# Antibody edits at the surface of a bacterial regulator

The target is a winged helix-turn-helix transcriptional regulator from Amycolatopsis.

Target sequence (residues cited without a prefix): MYRHLAARVESGELASNTPLPSERRLATDYGVSLGTARHAIRLLSYHGLVKTIRSKGTYVAERLSLRSEAKEVDHG

Starting antibody Fv (heavy chain H: and light chain L:, each numbered sequentially): VH: EVQLVESGGGLVQPGGSLRLSCAASGFTIDGYAMVWVRQAPGKGLEWVAFISYVLGFTYYADTMKGRFTISRDNSKNTLYLQMNSLRAEDTAVYYCTRNYGDEAILSVWGQGTLVTVSS VL: DIQMTQSPSSLSASVGDRVTITCSASSSVNNVYWYQQKPGKSPKPWIYRSSNLHSGVPSRFSGSGSGTDFTLTISSLQPEDFATYYCQHLKNLKWTFGQGTKVEIK

Co-folded model of the target and the binder:
Amino acid sequence: MYRHLAARVESGELASNTPLPSERRLATDYGVSLGTARHAIRLLSYHGLVKTIRSKGTYVAERLSLRSEAKEVDHG
Amino acid sequence: EVQLVESGGGLVQPGGSLRLSCAASGFTIDGYAMVWVRQAPGKGLEWVAFISYVLGFTYYADTMKGRFTISRDNSKNTLYLQMNSLRAEDTAVYYCTRNYGDEAILSVWGQGTLVTVSS
Amino acid sequence: DIQMTQSPSSLSASVGDRVTITCSASSSVNNVYWYQQKPGKSPKPWIYRSSNLHSGVPSRFSGSGSGTDFTLTISSLQPEDFATYYCQHLKNLKWTFGQGTKVEIK
């Protein structure tokens, strides 16, 4: 679960600044317990792949280096 | 300034092996997910492999059947594709690509390196 | 797995013509991505999330669609638009490309 979900974030399949699916939805989609889904989300947060916004939930984190890359692409 | 440059392509016999390199400049590859895509002459684009940046998880297209290995050397800022048990249908231009991580689009492409598998 | 089917495979059109390329997914998808590739060159990012132009793409290009059917449209074809266009989808870490549509200028 964690490996696959992390790669979906890193690939942009789950776009930055969008809400992560709920713990229950993720548990259902991956065929795992709710506790396993929570653990996977905690690992994503630990590695900076998701962020929790007060009163709103968990979102896919934005990458700082992408802003620098976008500048360089525009120059080209 | 952001560039990807592939190398290591060439002529190889069926059953042979080849290692492709992709040198990155203008960014560090340890912060980005990287992808290999290939294109057979006169044909369309086909995904080959993906490597994640956080823990280096790897994923492959089903058609590669464990013959190809994606890896990276962060100290050399270089991505690799090890290709084993090569077949004629592996003949293609191989592209190294990177996405922004915000979007599923492959935004930075190298120029490609040609691999020809022929008797 | 999702298959992406483009039509037509190729087309010829005159400068100034409106050109429409379609991309059909075998099942419903949230978004498609488009690339332009000129002969002898690597692909370029062109349209992201179905309808958003990538940086530097001329405004004569547009993208639309939802569900299984997506289009790329060129409102007034120019000589520099001669290229092959690919649609792509990413789901469950599988990048799937359409077969491509070659646009030729008469």

All structures and binding outcomes here are computed estimates, and none has been measured.

## The CDR-H2 and CDR-L3 loops

Mutant 1 is H:p.Tyr53Ile / L:p.Leu90Gly / L:p.Lys91Arg. H:Tyr53 packs and hydrogen-bonds with Glu10 and Arg63, L:Leu90 rests on Ser11 and Glu13, and L:Lys91 grazes Glu13. How does it fare against the starting design?

Prediction: Worse, so the start stays. No reliable pose emerges, leaving the responsible edit unknown.

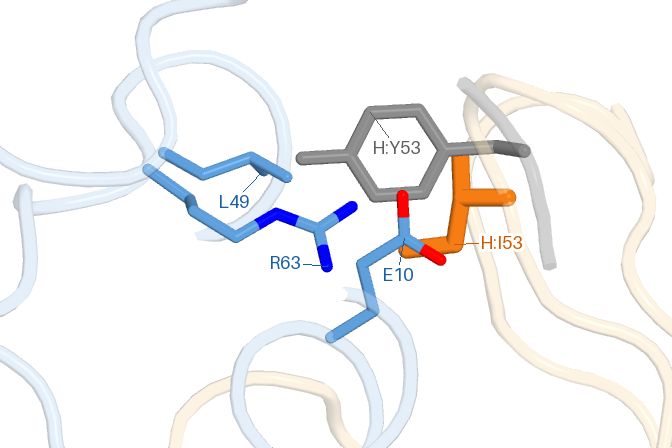
H:p.Tyr53Ile near Glu10, Leu49 and Arg63, with the old side chain gray, the new one orange and target residues blue. These views use one predicted model apiece and draw its polar contacts as dashes; only those that persist from model to model count as bonds in the text.

Mutant 2 is H:p.Tyr53His / H:p.Val54Asn / L:p.Asn92Tyr. Beside H:Tyr53, H:Val54 packs against Glu10, His47 and Leu49, while L:Asn92 makes a backbone hydrogen bond to Glu13. True or false: it would outperform the start?

Prediction: False, they roughly tie, and the start stays. In a shifted pose, the heavy-chain positions lose Arg63, His47 and Leu49, while L:Tyr92 adds His4, Arg8 and Asp29. Gains may offset losses.

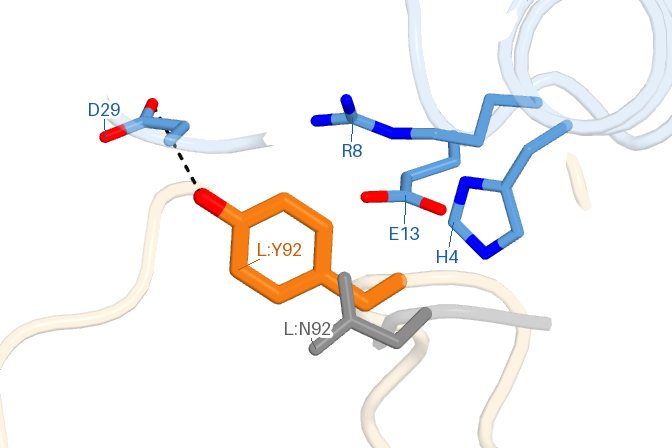
L:p.Asn92Tyr with His4, Arg8, Glu13 and Asp29.

Mutant 3 is H:p.Leu55Glu, replacing a leucine that lies against Tyr2. Is binding weaker or stronger?

Prediction: Stronger, and the edit is carried forward. H:Glu55 only brushes Tyr2 and His47, while H:Val2 and H:Tyr32 gain contacts with Glu69. A polar side chain may suit this lightly packed spot, but its own contacts do not explain the gain.

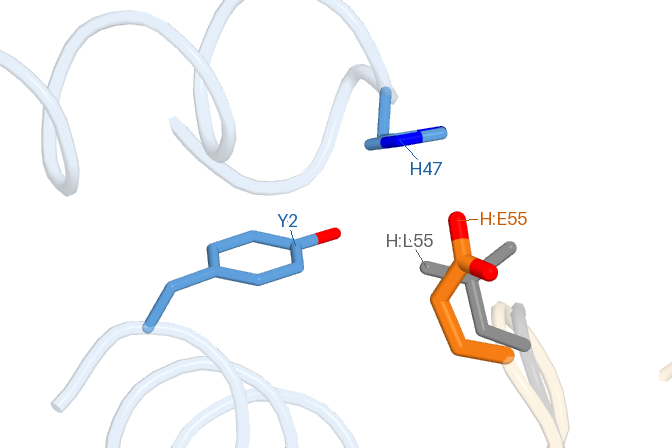
H:p.Leu55Glu with Tyr2 and His47.

Mutant 4 is H:p.Ser52Arg / H:p.Tyr53Arg / H:p.Arg98Lys. H:Ser52 skims Ala7 and Glu10, H:Tyr53 holds Glu10, and H:Arg98 forms a salt bridge with Glu69. Could these edits cost the binder some grip?

Prediction: Yes, a great deal. H:Arg52 gains a salt bridge to Glu10 and H:Lys98 pairs with Glu72 instead of Glu69, but H:Arg53 sits near the positive Arg63. Repulsion and crowding may outweigh the new pairing.

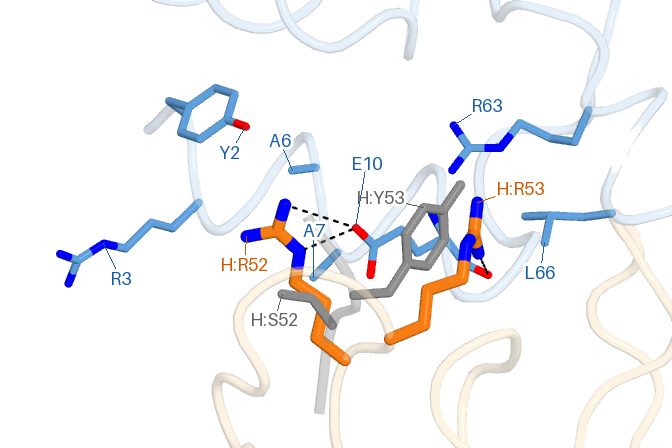
H:p.Ser52Arg / H:p.Tyr53Arg with Ala7, Glu10 and Arg63.

Mutant 5 is H:p.Ser52Asp / H:p.Phe57Gln / L:p.Asn92Gln. H:Ser52 lies near Glu10, H:Phe57 covers Tyr2 and Arg3, and L:Asn92 bonds to Glu13 through its backbone. Is there reason to worry about binding?

Prediction: Yes, it worsens sharply, with no dependable pose. Placing an acid beside Glu10 and removing an aromatic ring are both plausible causes.

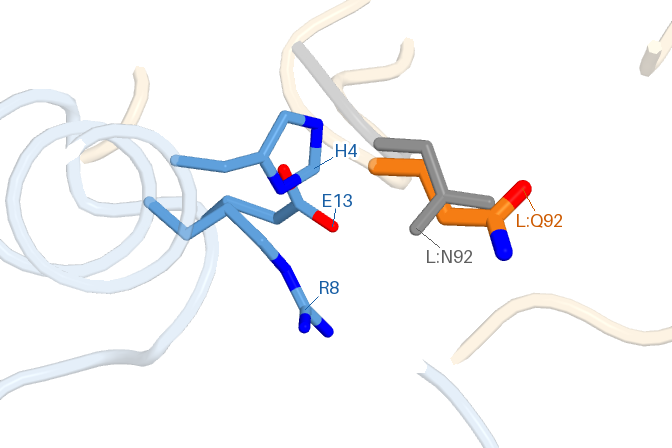
L:p.Asn92Gln laid onto the earlier pose, near His4, Arg8 and Glu13.

Mutant 6 is H:p.Tyr32Met / H:p.Ser52Asn / L:p.Leu93His. H:Tyr32 touches Arg63 and hydrogen-bonds to Glu69, and H:Ser52 makes little contact. L:Leu93 packs against His4, Ala7 and Arg8, with a backbone bond to Glu13. How does it compare with the best design so far?

Prediction: It fares far worse. H:Asn52 bonds to Glu10 and L:His93 to the His4 backbone, but L:His93 loses Arg8 and Glu13, and H:Met32 has no lasting contact. The new bonds apparently cannot repay those losses.

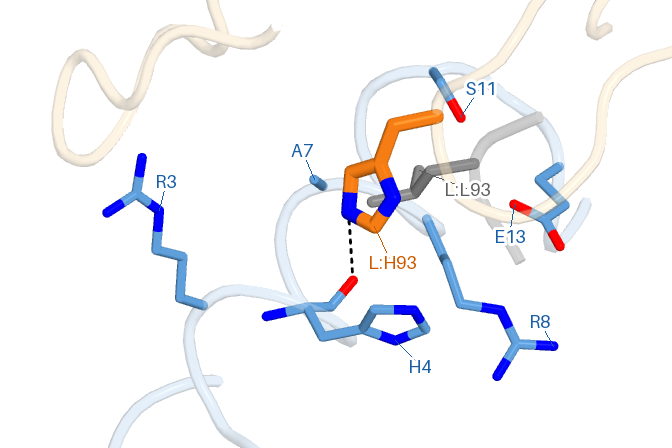
L:p.Leu93His with His4, Ala7, Arg8 and Glu13.

Mutant 7 is L:p.Leu93Phe alone, at that same contact with His4, Ala7, Arg8 and Glu13. True or false: it would beat the best design so far?

Prediction: False, it underperforms. The ring keeps the three packing partners but, like histidine, loses the backbone bond to Glu13. Rings here may push the loop out of position.

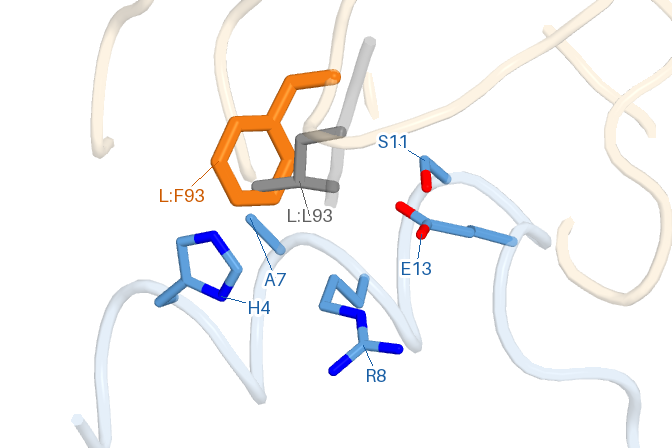
L:p.Leu93Phe with His4, Ala7, Arg8 and Glu13.

Mutant 8 is H:p.Gly31Ser / H:p.Phe57Ala / L:p.Leu93Lys. The H:Gly31 backbone bonds to Arg63, H:Phe57 covers Tyr2 and Arg3, and L:Leu93 lies against the helix bearing Arg8. Weaker or stronger?

Prediction: Much weaker, and the pose is uncertain. Lost ring packing or a positive charge beside Arg8 could contribute.

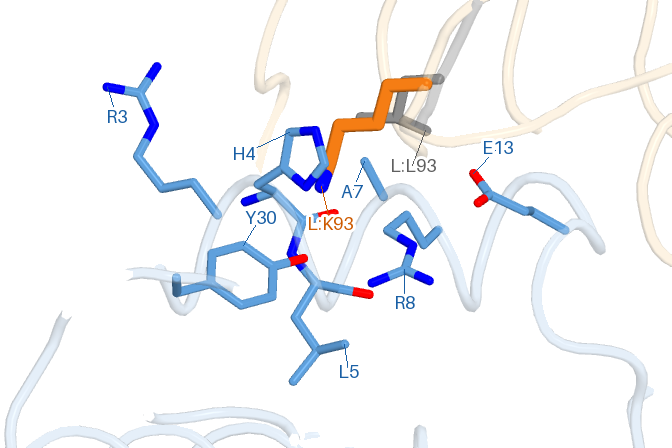
L:p.Leu93Lys laid onto the earlier pose, near His4, Arg8 and Glu13.

## CDR-H3 and the loops around it

Mutant 9 is H:p.Asn99Leu / H:p.Gly101Arg / L:p.Lys91Arg. H:Asn99 packs on Ser11 and bonds to its backbone, H:Gly101 shares a backbone bond with Gly12, and L:Lys91 grazes Glu13. Could the grip loosen?

Prediction: No, it stays about the same, and the edits are not kept. H:Leu99 retains only the packing, while H:Arg101 bonds to Ser16 and the backbones of Val9, Ala61 and Glu62. The pose shifts and H:Gly31 and H:Tyr32 lose hydrogen bonds, perhaps cancelling the gain.

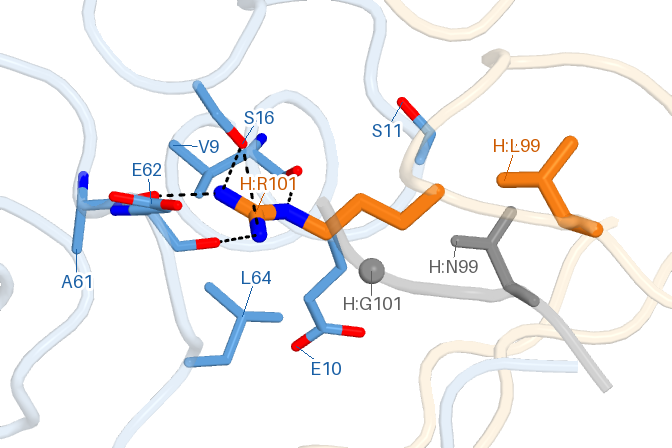
H:p.Gly101Arg / H:p.Asn99Leu with Val9, Ser11, Ser16, Ala61 and Glu62.

Mutant 10 is H:p.Ser52Pro, at the serine skimming Ala7 and Glu10. Should we be concerned about binding?

Prediction: Yes, it worsens. Proline hardly meets Glu10, and H:Val2 and H:Arg98 both lose Glu69. Its rigid backbone may alter how the antibody sits, though the local contacts offer little explanation.

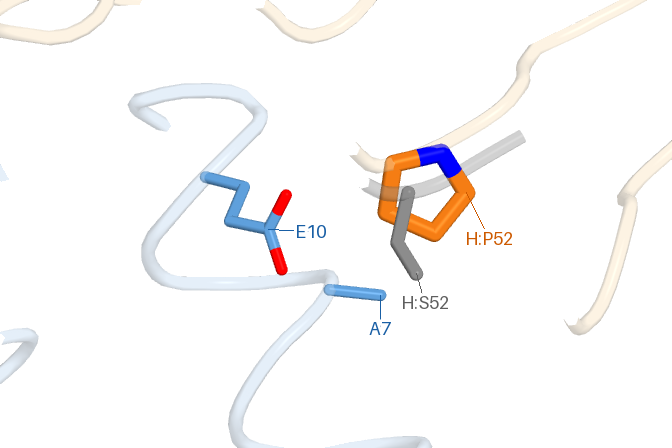
H:p.Ser52Pro with Ala7 and Glu10.

Mutant 11 is H:p.Phe57Leu / H:p.Tyr100Phe / L:p.Asn92Ser. The old residues touch Tyr2 and Arg3, Leu66, and Glu13, respectively. How does it fare?

Prediction: Far worse. H:Phe100 adds Arg63 and L:Ser92 keeps the backbone bond, but H:Leu57 loses Tyr2 and H:Phe50 loses Ala7. Thinner packing along this helix is a possible cause.

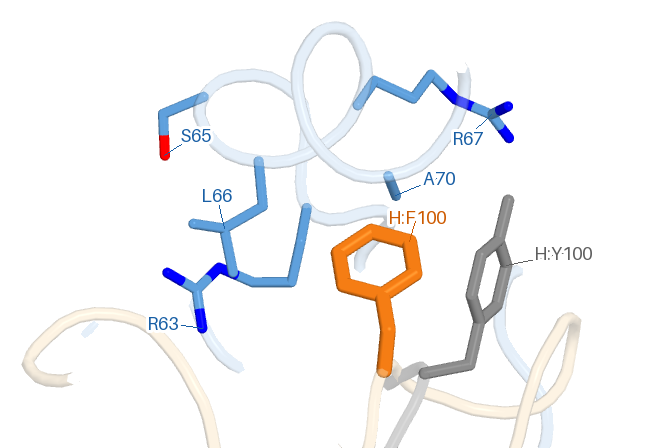
H:p.Tyr100Phe with Arg63, Leu66 and Ala70.

Mutant 12 is H:p.Gly101Arg / L:p.Lys91Val / L:p.Leu93Ile. H:Gly101 bonds to Gly12, L:Lys91 grazes Glu13, and L:Leu93 contacts His4, Ala7, Arg8 and Glu13. True or false: it would outdo the best design so far?

Prediction: True, and all three edits are carried forward. H:Arg101 bonds to the Val9 and Ala61 backbones and packs against Val9, Glu10 and Arg63. L:Ile93 loses His4 but keeps the Glu13 bond, and L:Val91 still makes little contact. Arginine's reach probably helps, but it also appears in the tied mutant 9, so its companions may matter.

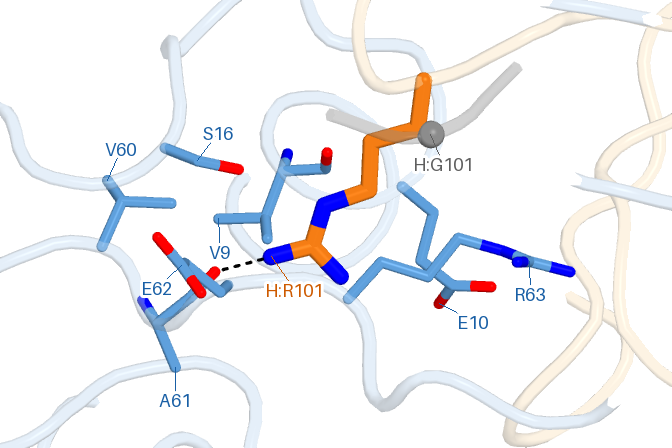
H:p.Gly101Arg with Val9, Glu10, Ala61 and Arg63.

## Around the helix bearing Ala7 and Glu10

Mutant 13 is H:p.Ser52Thr, where serine now just brushes Glu10. Weaker or stronger?

Prediction: Neither, and the edit is not kept. Threonine's extra methyl group brings packing on Ala7 and Glu10, but the pose shifts and H:Glu55 loses His47. The trade seems even.

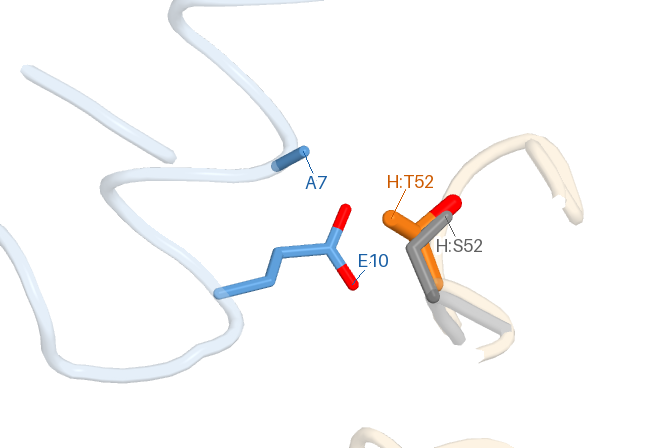
H:p.Ser52Thr with Ala7 and Glu10.

Mutant 14 is H:p.Phe57Ala / L:p.Leu90Phe / L:p.Ile93Asn. H:Phe57 covers Tyr2, Arg3 and Ala6, L:Leu90 meets Glu13, and L:Ile93 contacts Ala7, Arg8 and Glu13. Might the binder lose some grip?

Prediction: Yes, it loses a lot, and no trustworthy pose results. Stripping two hydrophobic contacts while enlarging a third may spoil the fit.

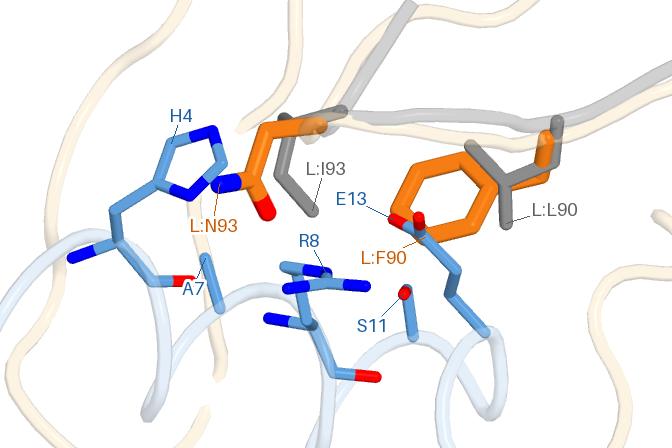
L:p.Ile93Asn / L:p.Leu90Phe laid onto the earlier pose, near Ala7, Arg8 and Glu13.

Mutant 15 is H:p.Ser52Thr / H:p.Val54Ile / H:p.Asn99Val. H:Ser52 brushes Glu10, H:Val54 touches Glu10 and His47, and H:Asn99 bonds to Ser11. Is binding at risk?

Prediction: No, it improves, and all three edits are carried forward. H:Thr52 packs against Ala7 and Glu10, H:Ile54 reaches Leu49, and H:Val99 rests on Ser11 without the hydrogen bond. These compact, branched side chains probably fill space better. Threonine alone only ties, so the gain seems to need one or both other edits.

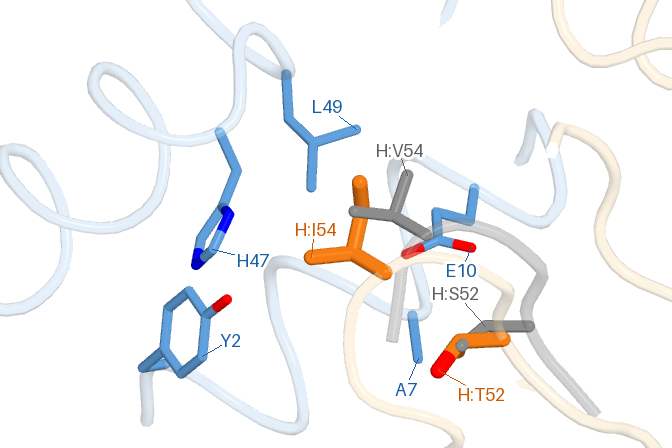
H:p.Val54Ile / H:p.Ser52Thr with Ala7, Glu10, His47 and Leu49.

## The Arg63 loop and the Glu10 helix

Mutant 16 is H:p.Tyr32Pro / H:p.Tyr59Leu / H:p.Arg101Val. H:Tyr32 spans Arg63, Leu66 and Glu69, H:Tyr59 meets Ala7 and the Arg3 backbone, and H:Arg101 touches Val9, Glu10, Ala61 and Arg63. How does it compare with the best design so far?

Prediction: It fares much worse. In a shifted pose, H:Pro32 keeps only Leu66, H:Leu59 only Ala7, and H:Val101 touches Glu10 and Leu66. All three lose hydrogen bonds, which likely contributes.

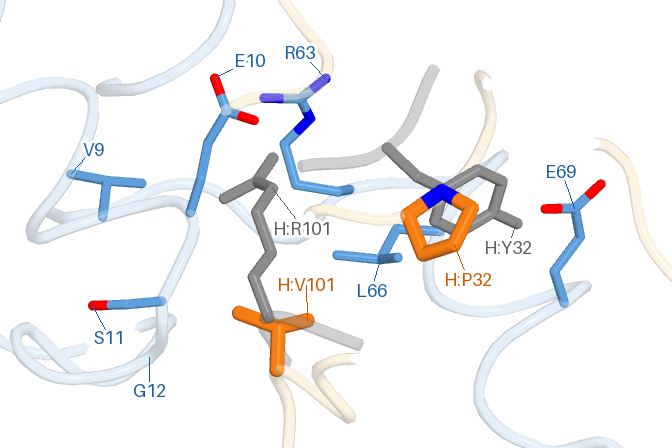
H:p.Arg101Val / H:p.Tyr32Pro with Val9, Glu10, Arg63, Leu66 and Glu69.

Mutant 17 is H:p.Tyr100Trp, at a tyrosine now just grazing Arg63. True or false: it would outperform the best design so far?

Prediction: False, they are about level, and the edit is not kept. Tryptophan packs against Arg63, Leu66 and Ala70, but covering more of this possibly flexible loop seems to earn little.

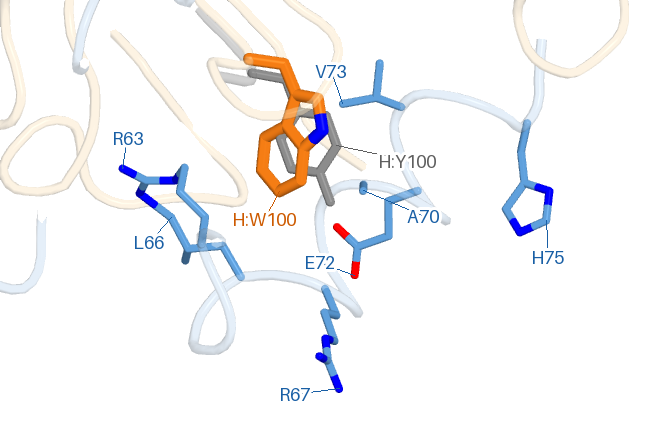
H:p.Tyr100Trp with Arg63, Leu66 and Ala70.

Mutant 18 is H:p.Glu103Met / H:p.Ala104Ser / L:p.Leu90Arg. H:Glu103 has no persistent contact, H:Ala104 rests on Gly12, and L:Leu90 on Ser11 and Glu13. Weaker or stronger?

Prediction: Far weaker, with no credible pose. Arginine could in principle pair with Glu13, but may fit poorly in leucine's space, and the other edits could share the blame.

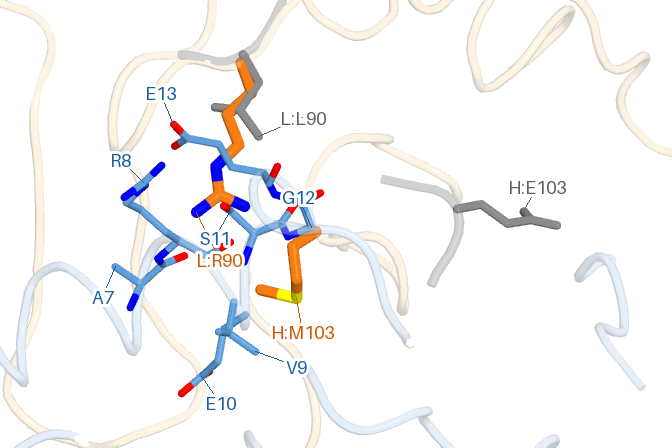
L:p.Leu90Arg / H:p.Glu103Met laid onto the earlier pose, near Ser11, Gly12 and Glu13.

## What the target wants

The overall best is mutant 15, predicted to bind far better than the start, with a confidently modelled interface. It carries H:p.Ser52Thr / H:p.Val54Ile / H:p.Leu55Glu / H:p.Asn99Val / H:p.Gly101Arg / L:p.Lys91Val / L:p.Leu93Ile.

Final sequence: VH: EVQLVESGGGLVQPGGSLRLSCAASGFTIDGYAMVWVRQAPGKGLEWVAFITYIEGFTYYADTMKGRFTISRDNSKNTLYLQMNSLRAEDTAVYYCTRVYRDEAILSVWGQGTLVTVSS VL: DIQMTQSPSSLSASVGDRVTITCSASSSVNNVYWYQQKPGKSPKPWIYRSSNLHSGVPSRFSGSGSGTDFTLTISSLQPEDFATYYCQHLVNIKWTFGQGTKVEIK

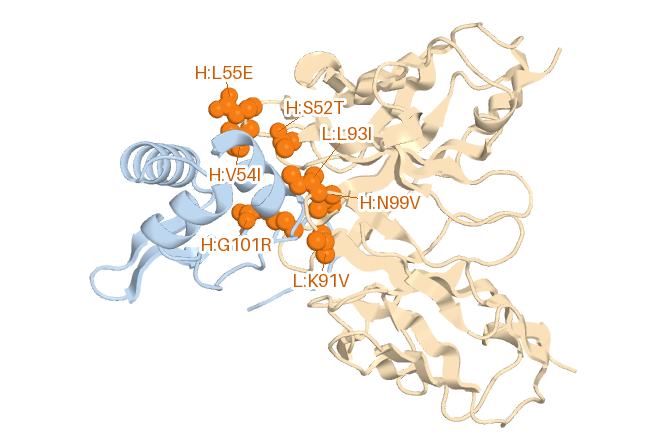
The final complex, with the target pale blue, the binder pale orange and side chains that differ from the start as orange spheres.

The predictions favor close packing along the target's Tyr2 to Ser11 helix, using compact branched side chains at H:52, H:54, H:99 and L:93, aromatic rings at H:53, H:57 and H:59, and glutamate over leucine at H:55. Near Glu13, they favor keeping L:Leu90 and the backbone bonds from L:92 and L:93. Along the Ala61 to Glu72 loop, they favor polar anchors: H:Arg101 reaching the Ala61 backbone, H:Tyr32 bonding to Glu69, and H:Arg98 pairing with Glu69 and Glu72.

They disfavor proline at H:52 and phenylalanine at L:93, each tested alone. With less certainty, because the edits come in groups, they also disfavor charge at H:52, arginine at H:53, and replacing H:Tyr32, H:Phe57 or L:Leu90.